An isoleucine near the C-terminus of the target, a DUF493 domain-containing protein from Desulfovibrionaceae, lies where the starting nanobody's framework and binding loops (CDRs) converge. All structures and outcomes here are computed predictions, untested by experiment.

Target sequence: MNDCYEKLQQTLEQCESWPCDYCFKFIVPTPHLPVLLELFQGFEVSTRESANGRYTSITANASMEEATAVVAVYRQAATIPGVISL

Starting nanobody: DVQLVESGGGSVQAGGSLRLSCAASGRTSSIGLVAWFRQAPGKEREFVVAISWKYLIPSYADSVKGRFTISVDNAKDTVYLQMNSLKPEDTAVYYCAALDEDNDDFENPDYWGLGTQVTVSS

The two are predicted to dock like this:
């Protein structure tokens, strides 16, 4: 595991109430949106295209079981070319 | 409003390192994302790296992954960009930018710094 997610996991582990409703937000190049959406099968998802349509933002809400599950979503999303985690 | 002031630019030989700073002031609690962009002469401005303000999750352009590291000092509202293994193609003006938390169009940031020059000679 690299250090860039360690702070996020530590912050989430201070939360004492799990399962926890979590709101994921990402921006992705629009052609890669379908790959990103596969991470959120069964989630409550909305999307919005950028002004020029080159990028699409995704908001995905889910009840997450533990901090490591949240971190895993960010790690998987990071493999998608051009994704920006909000 | 948010003000962004970059510093740390300069000239280095290829293979060298520089550390850029972006100090944010004003309504910094409204920020959702801070990003670095760069623009080389005769080229369009390009995305380099971003960090989410709330969760401190970085996102890197492929051309800088493994060489650049973004971080935040929350006490100072300052973003740092550590640039290692610099190449001549990294030569550009580097701009700090910020998006309010309700702005998800990262190509149209709400706030821009004035930029800091980075020059990498072979």
């Amino acid at each position: 595991m690299n250090d860039c997610y360690e702070k996020l996991q530590q912050t989430l582990e201070q939360c004492e109430s799990w399962p926890c409703d979590y709101c994921f937000k990402f921006i992705v190049p629009t052609p890669h949106l379908p790959v990103l959406l596969e991470l959120f099968q069964g989630f409550e998802v909305s999307t919005r295209e950028s002004a020029n349509g080159r990028y699409t933002s995704i908001t995905a809400n889910a009840s997450m079981e533990e901090a490591t599950a949240v971190v895993a979503v960010y790690r998987q999303a990071a493999t998608i070319p051009g994704v920006i985690s909000l | 409003d948010v003000q962004l002031v970059e510093s740390g630019g300069g000239s280095v030989q290829a293979g060298g390192s520089l550390r850029l700073s972006c100090a944010a002031s004003g309504r910094t609690s409204s920020i959702g994302l801070v990003a670095w962009f760069r623009q080389a002469p005769g080229k369009e401005r390009e995305f380099v790296v971003a960090i989410s303000w709330k969760y401190l999750i970085p996102s890197y352009a492929d051309s800088v992954k493994g060489r650049f590291t973004i971080s935040v000092d929350n006490a100072k509202d300052t973003v740092y960009l550590q640039m290692n293994s610099l190449k001549p193609e990294d030569t550009a003006v580097y701009y700090c930018a910020a998006l309010d938390e309700d702005n998800d169009d990262f190509e149209n940031p709400d706030y821009w710094g004035l930029g800091t020059q980075v020059t990498v000679s072979s």

Numbering is sequential along each chain, not by an antibody scheme. That isoleucine is target Ile84. Every mutation is in the binder, and each candidate is built on and compared with the running best, initially the starting nanobody.

What happens when Ser59 in CDR2 is changed to Ala?

Prediction: The modelled interface deteriorates. Alanine still touches target Ile84 but lacks the hydroxyl that hydrogen-bonded to the backbone of target Ser85, a likely reason for the loss. Binder Asp105 also lets go of target Ser50 and Ala51.

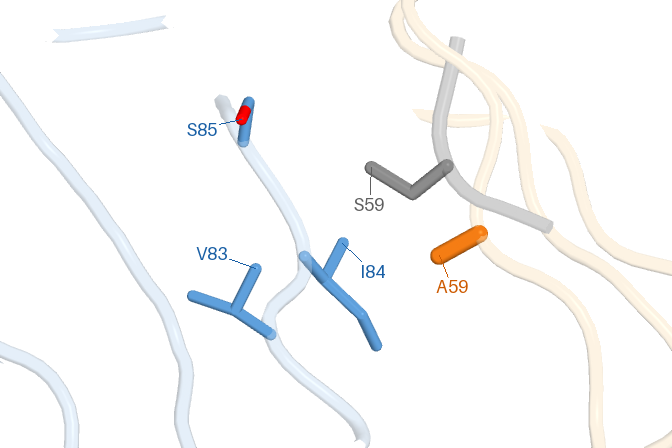
Ser59 to Ala beside target Val83, Ile84 and Ser85, with the old side chain gray, the new one orange and target residues blue. Only one of the repeated predictions is pictured each time, with dashes for its possible hydrogen bonds; the text counts only contacts that most of the models share.

How does Leu56 to Trp, in CDR2, fare?

Prediction: It is tolerated, without gain. Both side chains rest against target Lys7, so the larger ring finds no new partner. Leucine stays.

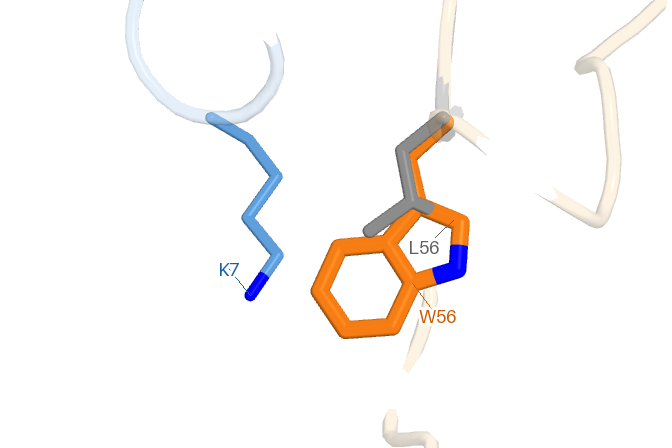
Leu56 to Trp beside target Lys7.

What does Phe106 to Leu do in CDR3?

Prediction: It stabilizes the complex and becomes the running best. Leucine meets the same hydrophobic patch of target Ile27, Tyr55 and Ile84. Its smaller size may let the loop settle, since binder Glu107 gains hydrogen bonds to target Ser50 and the Asn52 backbone.

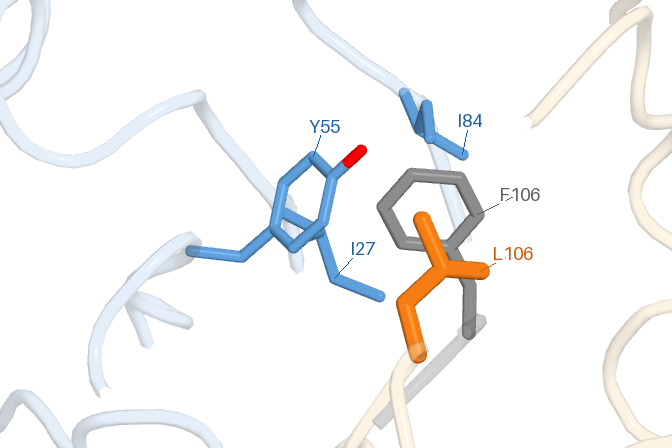
Phe106 to Leu among target Ile27, Tyr55 and Ile84.

What follows from Glu107 to Lys in CDR3?

Prediction: The mutation is severely damaging. Glutamate hydrogen-bonded to target Ser50 and Asn52 and formed a salt bridge with target Arg54. Lysine makes no lasting contact, probably because it cannot accept those bonds and is repelled by the arginine.

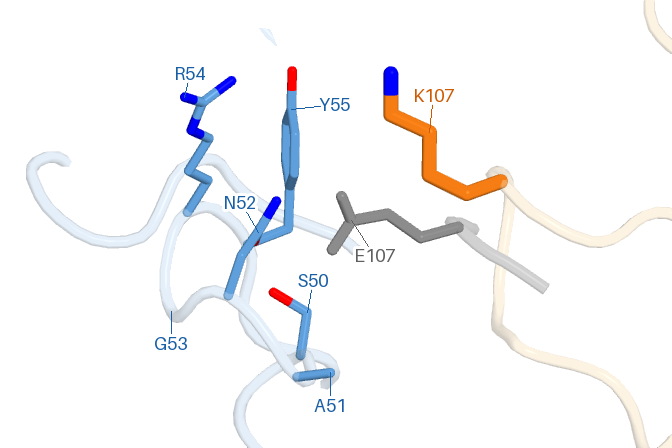
Glu107 to Lys at the target segment from Ser50 to Tyr55.

What if Leu33 to Ile in CDR1 joins Ser59 to Asp and Leu106 to Phe?

Prediction: The complex is strongly destabilized, with no reliable binding arrangement to inspect. All three original residues touched target Ile84. A charge beside that nonpolar side chain could be costly, but the mutations cannot be judged separately here.

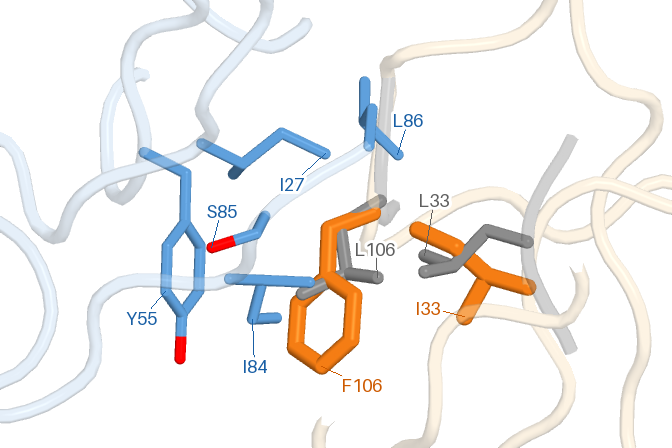
Leu106 to Phe and Leu33 to Ile near target Ile27, Ile84 and Leu86.

How does CDR3 respond to Asp105 to Ser, Leu106 to Ile and Glu107 to Asp?

Prediction: The modelled interface is about as good, and the running best stands. Serine gives up target Ser50 and Ala51, while isoleucine preserves the hydrophobic contacts. The shorter aspartate loses the salt bridge to target Arg54 but still hydrogen-bonds to Asn52, so that bridge appears dispensable in this combination.

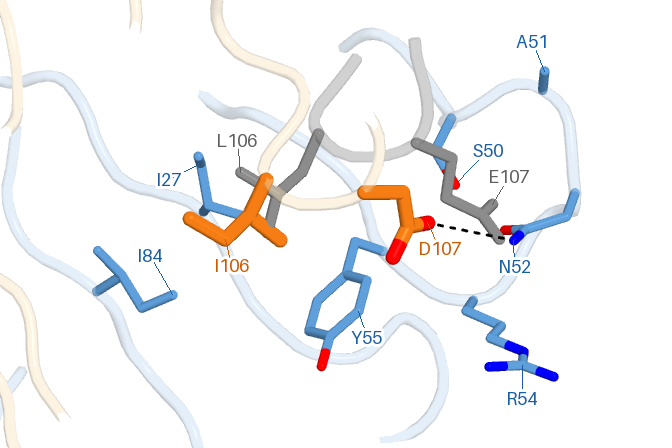
Glu107 to Asp and Leu106 to Ile near target Asn52, Arg54, Tyr55 and Ile84.

What is the effect of binder Tyr55 to Phe, in CDR2?

Prediction: It is neutral and is not kept. Without its hydroxyl, the ring retains target Leu8 and adds Leu86. Binder Ser59 moves its hydrogen bond from the backbone of target Ser85 to that of Val83.

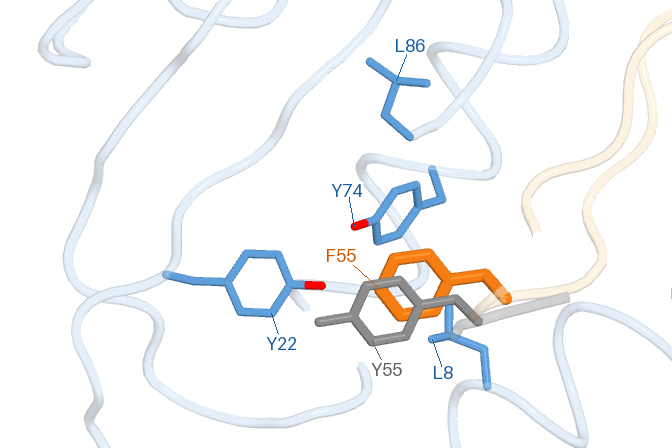
Binder Tyr55 to Phe among target Leu8, Tyr22, Tyr74 and Leu86.

What comes of Ser59 to Gln with Asp104 to Tyr and Asp105 to Ser in CDR3?

Prediction: This candidate is expected to bind far more weakly, and its placement is uncertain. The mutations remove the serine that bonded to the target backbone and the aspartate that paired with target Arg48 and Ser57. Either could matter, whereas Ser105 has already appeared in a tolerated combination.

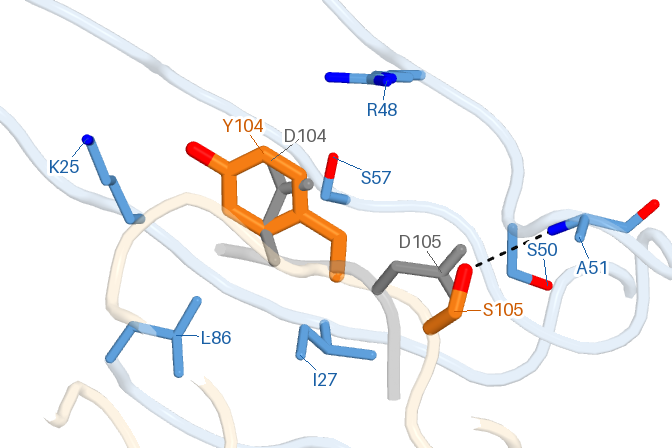
Asp104 to Tyr and Asp105 to Ser near target Arg48, Ser50, Ala51 and Ser57.

How does binder Tyr55 to Leu compare?

Prediction: The modelled interface improves, giving a new running best. Leucine keeps target Leu8 and adds Tyr74, Ser85 and Leu86. Binder Ser59 switches to target Val83, but it did so with phenylalanine too, so the gain more likely reflects a branched side chain fitting where a flat ring fits less well.

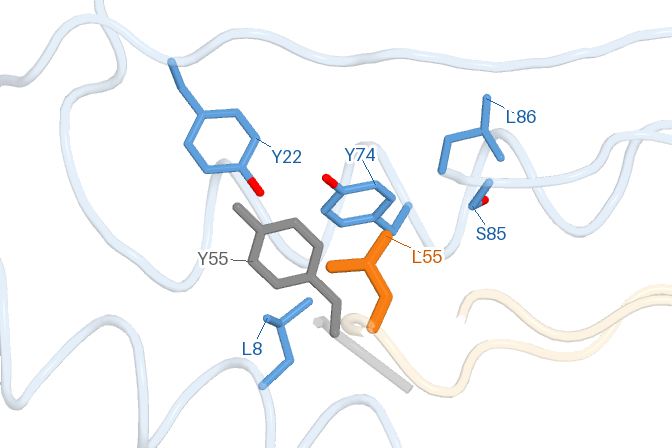
Binder Tyr55 to Leu among target Leu8, Tyr74, Ser85 and Leu86.

What about Pro58 to Glu in CDR2, together with Asp105 to Ile and Glu107 to Gly?

Prediction: The combination is very damaging. Proline only grazed target Cys4, and its replacement finds no partner. Isoleucine leans on target Arg48 instead of Ser50 and Ala51. Glycine abandons the polar network around target Asn52, plausibly the largest cost, though it is not isolated.

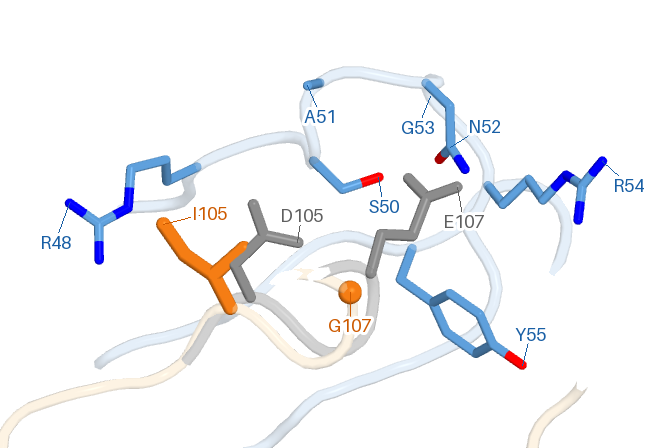
Glu107 to Gly and Asp105 to Ile near target Arg48, Ser50, Asn52 and Arg54.

What does Asp104 to Glu change?

Prediction: It is tolerated, and aspartate stays. The longer acid keeps the hydrogen bond to target Ser57, touches Leu86 and trades the salt bridge with Arg48 for one with Lys25. Either positive partner seems to serve.

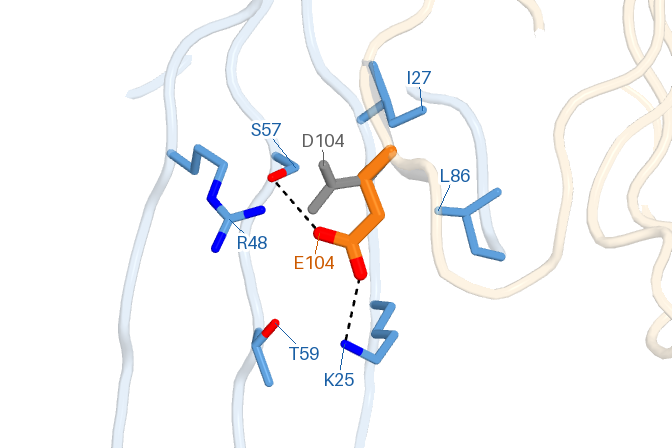
Asp104 to Glu among target Lys25, Arg48, Ser57 and Leu86.

Suppose binder Ile57 to Trp, in CDR2, accompanies Leu106 to Val and Glu107 to Thr?

Prediction: The modelled interface deteriorates sharply. Tryptophan leaves target Ser85 and spreads onto Cys4, Leu8 and Ala78, and valine holds the hydrophobic patch. Threonine touches target Asn52 and Tyr55 without glutamate's hydrogen bonds or salt bridge. That loss may outweigh the added packing, or the tryptophan may itself fit poorly.

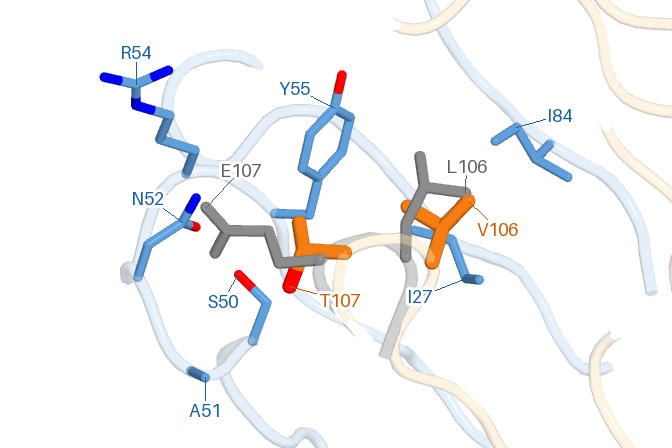
Glu107 to Thr and Leu106 to Val near target Asn52, Arg54, Tyr55 and Ile84.

What results from Trp53 to Met and Leu56 to Gly in CDR2, plus Asp110 to Ser in CDR3?

Prediction: The set is advantageous, and all three mutations enter the running best. Binder positions 53 and 110 have no persistent target partner before or after, and position 56 merely brushes target Cys4 in both cases. The contacts do not explain the gain.

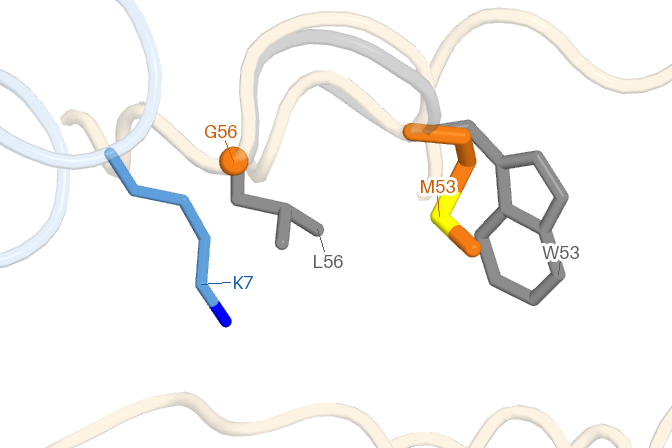
Leu56 to Gly and Trp53 to Met, with target Lys7.

How does Asp104 to Glu behave in this background?

Prediction: It makes little difference and is not adopted. Glutamate again swaps target Arg48 for Lys25 while holding Ser57, suggesting that this position accepts an acid of either length.

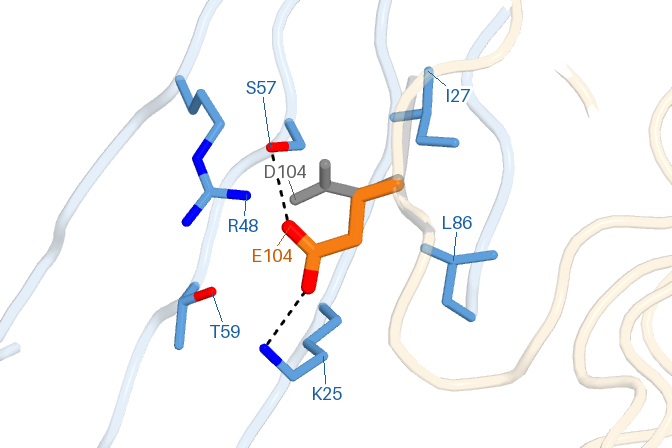
Asp104 to Glu among target Lys25, Arg48 and Ser57.

What happens with Leu106 to Gly?

Prediction: The complex is destabilized. Leucine covered target Tyr55 and Ile84, whereas glycine only skims Ile27, and binder Asp105 loses its bond to the target Ala51 backbone. An unfilled patch and a looser loop could both contribute.

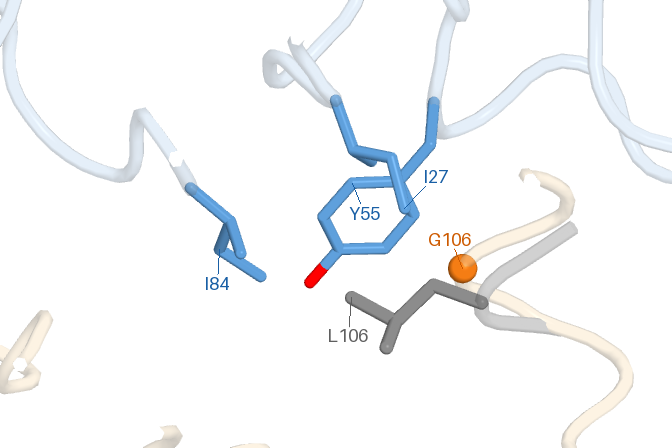
Leu106 to Gly among target Ile27, Tyr55 and Ile84.

Where does Asp105 to Tyr lead?

Prediction: Binding is expected to be similar, so aspartate remains. Tyrosine leaves target Ser50 and Ala51 to lie against and hydrogen-bond with Arg48. This may offset the bonds that binder Glu107 loses to target Ser50 and the Asn52 backbone.

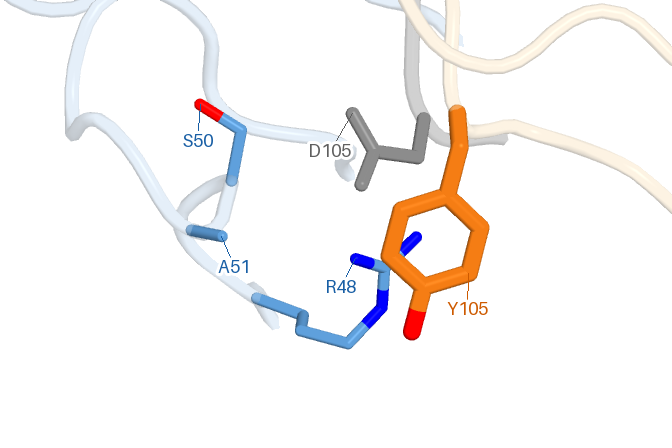
Asp105 to Tyr near target Arg48, Ser50 and Ala51.

What if Leu55 to Met, Leu106 to Met and Glu107 to Leu come together?

Prediction: The candidate is expected to bind much more weakly. Met55 loses target Ser85 and Leu86, and Met106 trades target Tyr55 for Ile27. Leu107 touches target Asn52 and Tyr55 but offers no polar group. The blame cannot be divided, although every candidate without an acid at 107 has fared badly.

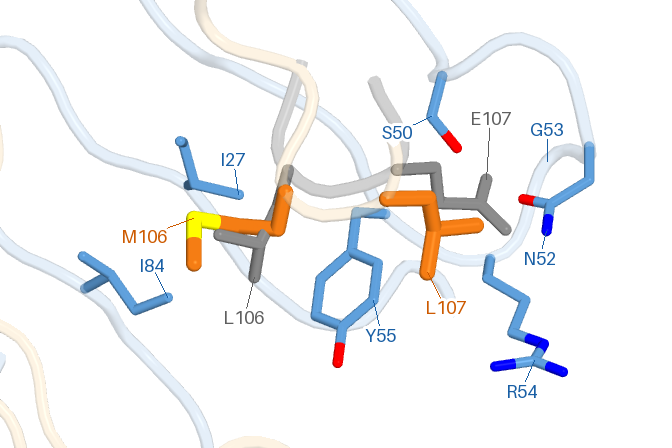
Glu107 to Leu and Leu106 to Met near target Ile27, Asn52, Arg54 and Tyr55.

What does Leu33 to Ile do alone?

Prediction: It is damaging. Leucine spanned target Ile84 and Leu86, while isoleucine, which branches nearer the backbone, retains only Leu86. Binder Ala50 now touches target Ile84, apparently without making up the difference.

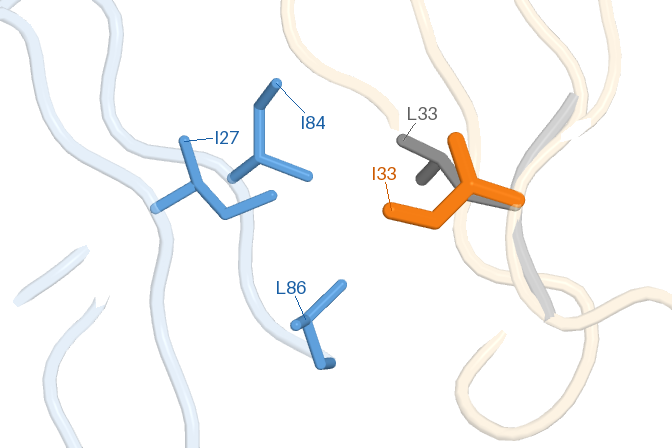
Leu33 to Ile near target Ile27, Ile84 and Leu86.

The best design overall carries Trp53 to Met, Tyr55 to Leu, Leu56 to Gly, Phe106 to Leu and Asp110 to Ser. It is predicted to bind far more tightly than the start, through a confidently modelled interface.

Final nanobody: DVQLVESGGGSVQAGGSLRLSCAASGRTSSIGLVAWFRQAPGKEREFVVAISMKLGIPSYADSVKGRFTISVDNAKDTVYLQMNSLKPEDTAVYYCAALDEDNDDLENPSYWGLGTQVTVSS

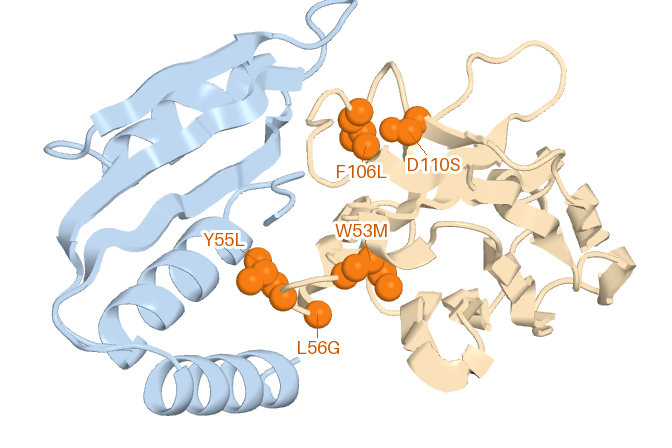
The final complex, with the target pale blue, the binder pale orange and side chains that differ from the start as orange spheres.

The predictions favor nonpolar side chains of moderate size around the target's C-terminal residues. Leucine suits binder positions 33, 55 and 106, which between them cover target Leu8, Tyr55, Tyr74, Ile84 and Leu86. Binder Phe47 and Ile57 complete this surface, though neither was varied alone, and Ser59 adds a hydrogen bond to the target backbone.

On the polar side, they favor an acid at binder 107 facing target Asn52 and Arg54, the latter also paired with framework Glu44 in the final model. Either acid serves at binder 104, near target Lys25, Arg48 and Ser57, while binder positions 56 and 105 are permissive. The changes to avoid are a positive charge and probably any uncharged residue at 107, glycine at 106, alanine at 59, isoleucine at 33, and a return to the original aromatic rings at 55 and 106.